# Nanobody variants against a DUF4440 domain-containing protein

The target is a DUF4440 domain-containing protein from Actinomycetes.

Target sequence: MADSDELLALEHDGWQALCRGTGAAHYGRLMTDDGLMVLAHGLVLDRAAVVASLDQAPPWDTYQIHDERLVEGVPGATALVYTARATRAGERPFVALMSSLYVRRDGELRLALYQQTPIPGDTDQGAGTHTRRCSFLPAR

Starting nanobody, numbered sequentially along the chain: QLQLVESGGGLVQAGGSMRLSCAASRNIPLLYMGWHRQAPGKQRELVAKILLGKISYADSVKGRFTISRDNTKNTVYLQMNSLKVEDTAVYYCAALLPGYSEYYWGQGTQVTVSS

The predicted pose of the binder on its target:
């Protein structure tokens, strides 16, 4: 019963954690034991590697999610596919198609596969309508 | 802005040894550091890498090449022993920062192995 709104909320939670610098704790809880991130630069990281990497990663300044689509494969596994754009001062924008595969473990949705497919060139023509500014969120 | 500067290349006789160095311009944590090479008319290929402390090598260099890192100098090395003519290439250092999506590349250093 994972629907598009539920998975989209989880993806926003993840991007907000990356904006706050709390991504390591967030994905450490969210990922399954055997979960993988397949990243735009061609590396595949397991949960421990994701946590170690994110513990040292600088936070994002802004992000956008658009063109989300739900993919229902088999019972108990659902993916959200969307376009992400993220910015950080002094860097070119990160733009990718995102695929996040969720499974239900003990009643909770857990992230089993997280894949970034980089988009060649600049694709931000429609990105300005839903930009979330990370810096206006309350400090924790 | 990370910059990588390779050094240590040159001409060497087959069977000889050479050590390449790659110095990073900033002393910051790196997700990945690796050596790649490109021979004339060939695609660039991975030679050796360190990913989150784990080392791996291309099959063609296992047992002959050793990658290592000096964290106090933010420098990675490639020790190349028992060099063969087919090791002739431009060698490039590559790095990834945690949370970044693109590799940083050095300018390359030529290694020429003569018979």
């Amino acid at each position: 019963m994972a629907d598009s709104d539920e998975l989209l909320a989880l993806e926003h939670d993840g991007w907000q954690a990356l904006c706050r610098g709390t991504g390591a704790a967030h994905y450490g809880r969210l990922m399954t034991d055997d979960g993988l991130m397949v990243l735009a630069h061609g590396l595949v990281l397991d949960r421990a590697a994701v946590v170690a990497s994110l513990d040292q990663a600088p936070p994002w300044d802004t992000y956008q999610i658009h063109d989300e689509r739900l993919v229902e494969g088999v019972p108990g596994a659902t993916a959200l596919v969307y376009t992400a754009r993220a910015t950080r001062a002094g860097e070119r924008p990160f733009v990718a198609l995102m695929s996040s595969l969720y499974v239900r473990r003990d009643g909770e949705l857990r992230l089993a596969l997280y894949q970034q497919t980089p988009i060649p060139g600049d694709t931000d023509q429609g990105a300005g309508t839903h930009t979330r500014r990370c810096s206006f969120l309350p400090a924790r | 802005q990370l910059q990588l500067v390779e050094s240590g290349g040159g001409l060497v006789q087959a069977g000889g040894s050479m050590r390449l160095s790659c110095a990073a311009s900033r002393n910051i944590p790196l997700l990945y550091m690796g050596w790649h090479r490109q021979a004339p008319g060939k695609q660039r290929e991975l030679v050796a890498k360190i990913l989150l402390g784990k080392i791996s090598y291309a099959d063609s260099v296992k047992g002959r090449f050793t990658i290592s890192r000096d964290n106090t100098k933010n420098t990675v090395y490639l020790q190349m022993n028992s060099l063969k003519v087919e090791d002739t290439a431009v060698y490039y250092c590559a790095a990834l920062l945690p949370g970044y999506s693109e590799y940083y590349w050095g300018q390359g250093t030529q290694v020429t192995v003569s018979s």

All structures and binding outcomes described here are computed predictions, and none comes from a measurement.

## Step 1: L96P

In the starting nanobody, L96 of CDR3 rests against target H41. Swapping it for proline is predicted to be damaging. The variant has no reliable bound pose, so its contacts are unknown. Proline may both remove useful nonpolar surface and distort the base of the loop. The starting sequence remains the working design.

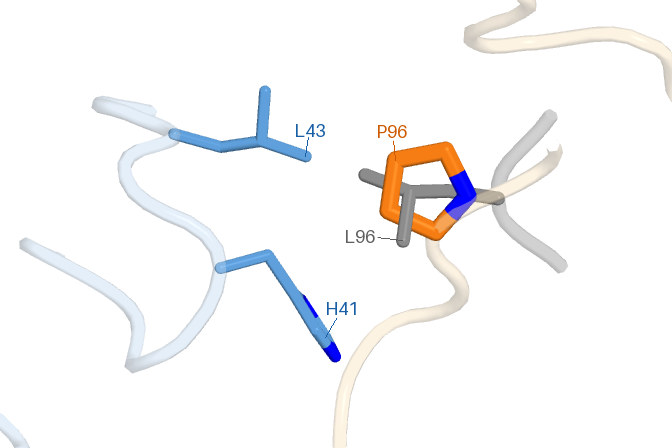
L96P is shown with the old side chain in gray, the new one in orange, and target H41 and L43 in blue. In every panel, a dashed line is a polar contact in that particular model; a bond that most other predictions lack is treated as absent in the text.

## Step 2: L97R

The neighboring CDR3 residue, L97, has no consistent contact with the target and is changed to arginine. The swap is predicted to be advantageous, and R97 enters the working design. Arginine finds no lasting partner either, so direct contacts do not explain the gain. A charged side chain may simply suit this position better than a hydrophobic one.

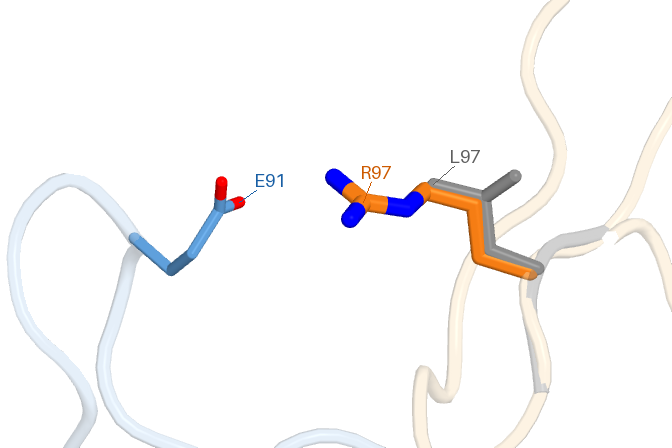
L97R is shown with target E91.

## Step 3: L31M

Methionine replaces L31 of CDR1, which only grazes target H41, L43 and S53. This is predicted to be advantageous, and M31 is carried forward alongside R97. The methionine settles against target L45 and S53, while binder Y103 loses its hydrogen bond to the backbone of target H41. A longer, unbranched side chain probably reaches this surface more easily than leucine does.

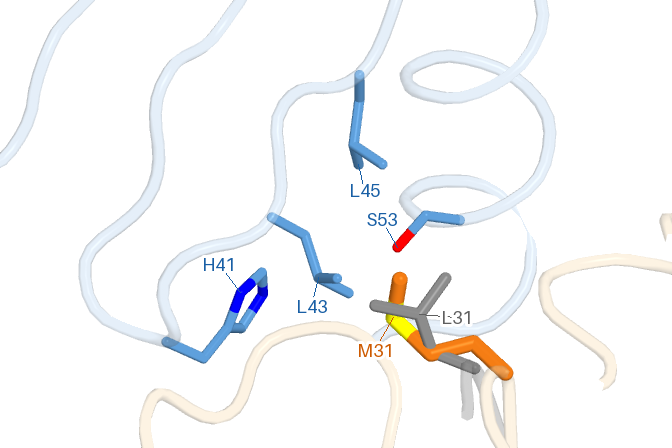
L31M is shown with target H41, L43, L45 and S53.

## Step 4: G53K

This step puts lysine at G53, a CDR2 position with no persistent target contact. The swap is predicted to be damaging, so glycine stays. K53 does not engage the target, and binder Y103 regains its hydrogen bond to the target H41 backbone, so the contacts leave the decline unexplained. The loop may prefer a backbone shape that glycine adopts more readily.

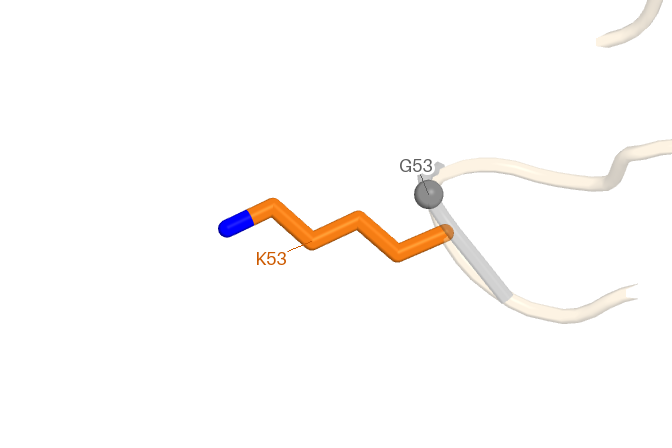
G53K is shown with no target residue near enough to be drawn.

## Step 5: M31Q

Binder M31, which lies against target L45 and S53, becomes glutamine. The effect is predicted to be severely damaging, and the working design keeps methionine. Q31 forms a hydrogen bond to target S53 but gives up the packing against L45. Elsewhere, binder E102 gains a salt bridge with target R92, and binder Y103 bonds to the target H41 backbone. Since glutamine is similar in length to methionine, the likely problem is a polar amide at a site that favors nonpolar contact, a cost that the added bonds do not offset.

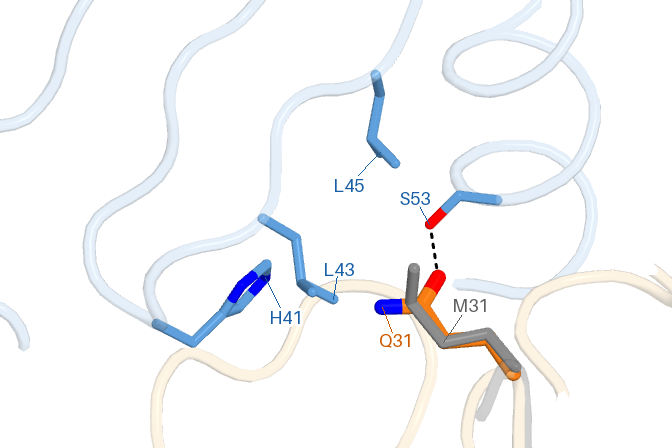
M31Q is shown with target H41, L43, L45 and S53.

## Step 6: Y103T

In CDR3, Y103 leans on target H41. Exchanging it for threonine is predicted to be damaging, and the swap is dropped. T103 hardly reaches H41, although binder Y100 picks up a backbone hydrogen bond to that residue. Threonine seems too short to replace the broad face of an aromatic ring.

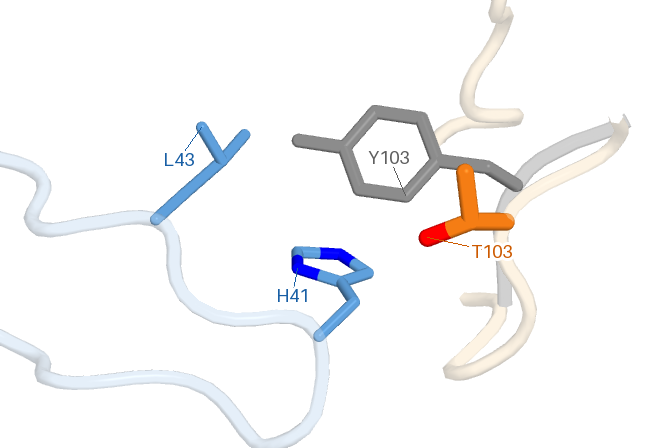
Y103T is shown with target H41 and L43.

## Step 7: Y103W

The same tyrosine, in contact with target H41, now becomes tryptophan. This swap is predicted to be advantageous, and W103 joins M31 and R97 in the working design. Tryptophan keeps the contact with target H41, extends to L43 and forms a hydrogen bond to the H41 backbone. Wider coverage by the larger ring is a plausible cause of the gain. The hydrogen bond may help, though tyrosine makes one in variants that fare poorly.

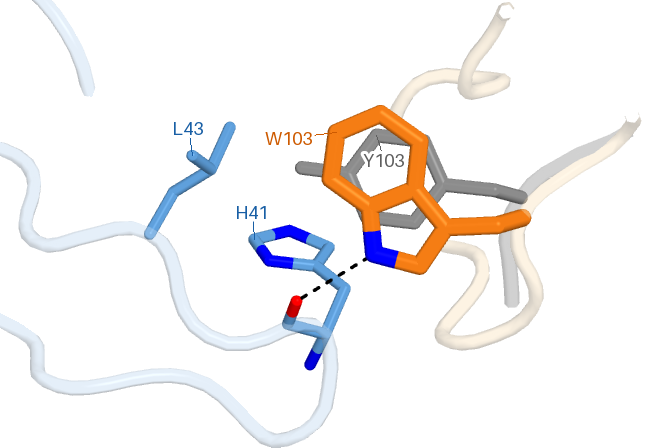
Y103W is shown with target H41 and L43.

## Step 8: P29T

Threonine takes the place of P29, a CDR1 residue that sits against target Q56. The change is predicted to be highly damaging and is not kept. The variant cannot be placed on the target with confidence. One possible reason is that proline holds CDR1 in a shape suited to the interface, which threonine does not maintain.

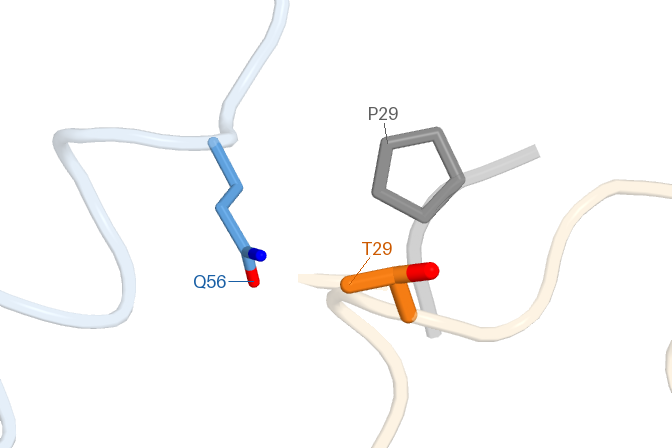
P29T is shown with target Q56, with the variant laid onto the working design's pose.

## Step 9: W103S

Binder W103 covers target H41 and L43 and bonds to the H41 backbone. A swap to serine is predicted to be severely damaging, so tryptophan is retained. S103 makes only glancing contact with H41. Binder Y100 gains a backbone hydrogen bond to H41, while binder P98 loses contact with target A57. Together with the threonine result, this suggests that position 103 needs a large aromatic surface, for which a small polar side chain is a poor substitute.

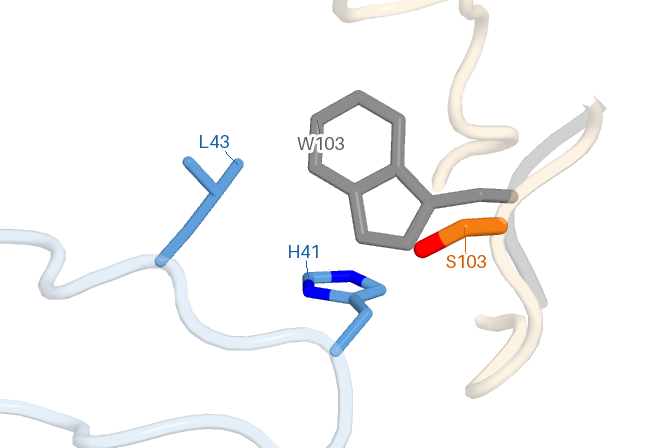
W103S is shown with target H41 and L43.

## Step 10: Y100A

Y100 of CDR3 lies against target P58, R88 and E91 and forms a hydrogen bond to E91. Replacing it with alanine is predicted to be strongly damaging, and tyrosine stays. A100 merely brushes target H41 and R88. Binder G99 gains a backbone hydrogen bond to target S53, and binder L52 loses its contact with that serine. The loss probably reflects removal of both the ring and its hydroxyl, though this swap cannot separate their contributions.

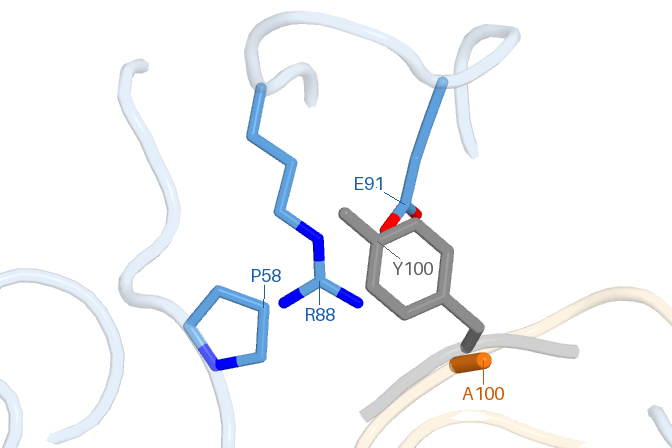
Y100A is shown with target P58, R88 and E91.

## Step 11: P29W

Binder P29, the partner of target Q56, is changed to tryptophan. This is predicted to be severely damaging, and the working design keeps proline. No dependable pose emerges for the variant. With a small polar residue and a large aromatic one both faring badly, proline's ring and backbone constraint appear to matter more than side-chain size.

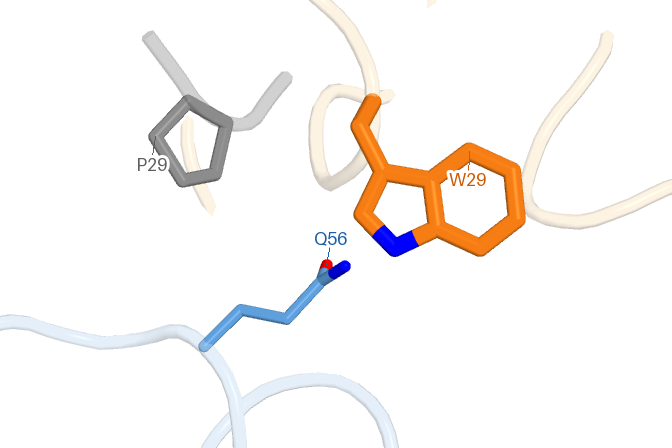
P29W is shown with target Q56, with the variant superimposed on the working design's pose.

## Step 12: G99V

In CDR3, G99 makes a backbone hydrogen bond to target R88. Valine at this position is predicted to be highly damaging and is set aside. The modelled complex is too uncertain to assign new contacts. A branched side chain may crowd the nearby target surface or disfavor the loop shape that presents the backbone to R88.

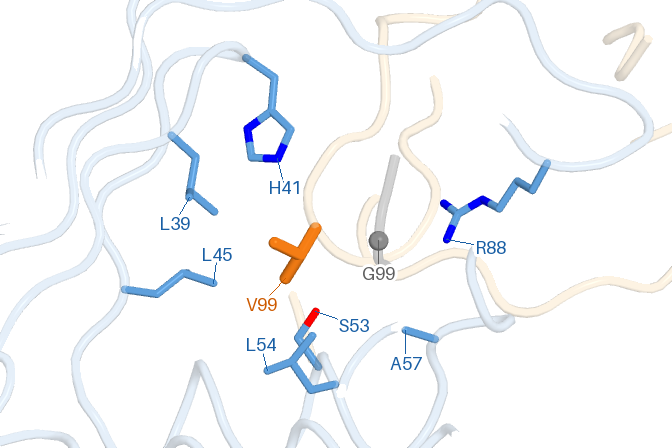
G99V is shown with target L39, H41, L45, S53, L54, A57 and R88.

## Step 13: L52P

Proline replaces L52 of CDR2, which spans A49, A52 and S53 on a target helix. The swap is predicted to be strongly damaging, so leucine remains. P52 touches only target A52, and the adjacent binder L51 loses its contact with target L43. Proline probably lacks the reach to cover the helix and may also bend CDR2 enough to displace its neighbor.

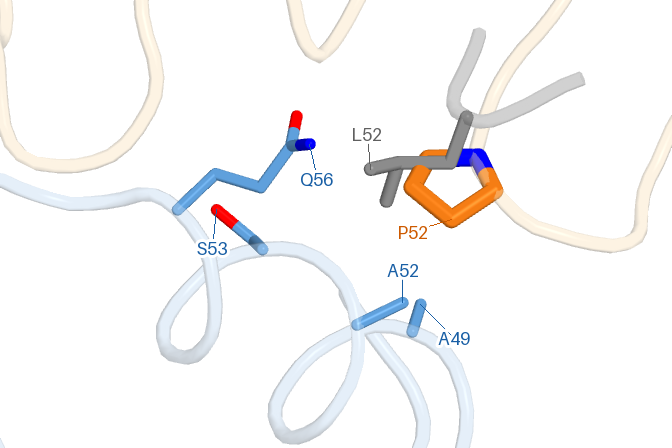
L52P is shown with target A49, A52, S53 and Q56.

## Step 14: Y100D

Binder Y100, which contacts target P58, R88 and E91 and bonds to E91, becomes aspartate. The result is predicted to be severely damaging, and the swap is not adopted. D100 places a negative charge near the like-charged E91. Binder R97 gains a salt bridge with E91, and binder M31 shifts from target L45 to H41. Repulsion may add to the cost, but the alanine result suggests that losing tyrosine is enough to cause a large decline.

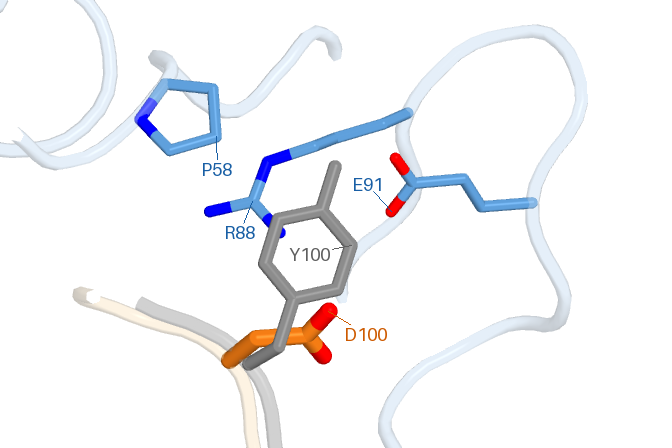
Y100D is shown with target P58, R88 and E91.

## Step 15: P98I

P98 of CDR3 nestles against target S53, Q56 and A57. Changing it to isoleucine is predicted to be highly damaging, and proline is kept. I98 touches the same residues, so its own contacts do not account for the outcome. However, binder L52 loses contact with target A52, and binder S101 with target F94. Proline may set a CDR3 shape that lets the rest of the interface seat properly.

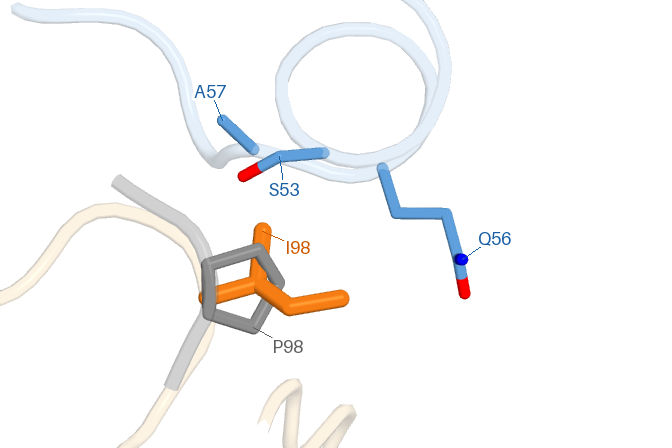
P98I is shown with target S53, Q56 and A57.

## The design with L31M, L97R and Y103W

The best design of the series carries L31M, L97R and Y103W. Together these swaps are predicted to be strongly advantageous relative to the starting nanobody, and the interface is modelled with confidence.

Final sequence: QLQLVESGGGLVQAGGSMRLSCAASRNIPLMYMGWHRQAPGKQRELVAKILLGKISYADSVKGRFTISRDNTKNTVYLQMNSLKVEDTAVYYCAALRPGYSEWYWGQGTQVTVSS

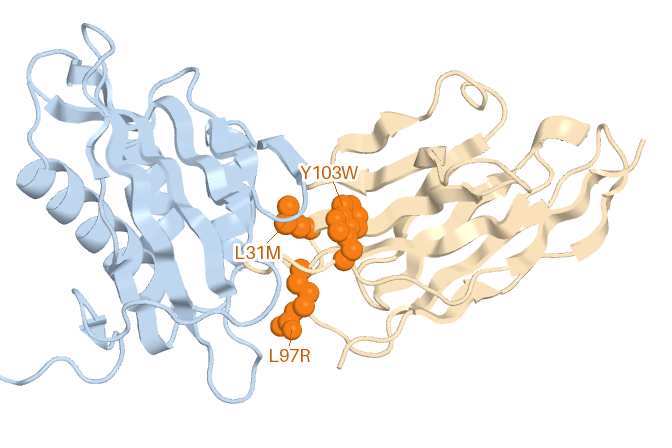
The whole final complex is shown with the target in pale blue, the binder in pale orange, and the side chains that differ from the start as orange spheres.

## What the predictions favor

The predictions favor nonpolar and aromatic coverage of target H41, L43 and L45 and the adjoining helix. Of the binder residues tried, tryptophan does best at 103, methionine at 31, and leucine at 52 and 96. Tyrosine at 100 supplies a ring against target P58 and R88 and a hydrogen bond to E91. Arginine is preferred to leucine at 97, without a clear contact to explain why. Binder L51 and S101 also touch the target, at L43 and F94 respectively, but are not varied here.

Loop shape appears to matter as well, with proline favored at binder positions 29 and 98 and glycine at 53 and 99. The predictions argue against replacing those residues, introducing proline at 52 or 96, shrinking the aromatic side chains at 100 and 103, placing a polar amide at 31, or bringing an acidic group near target E91. An extra hydrogen bond or salt bridge is not expected to make up for lost packing on this surface.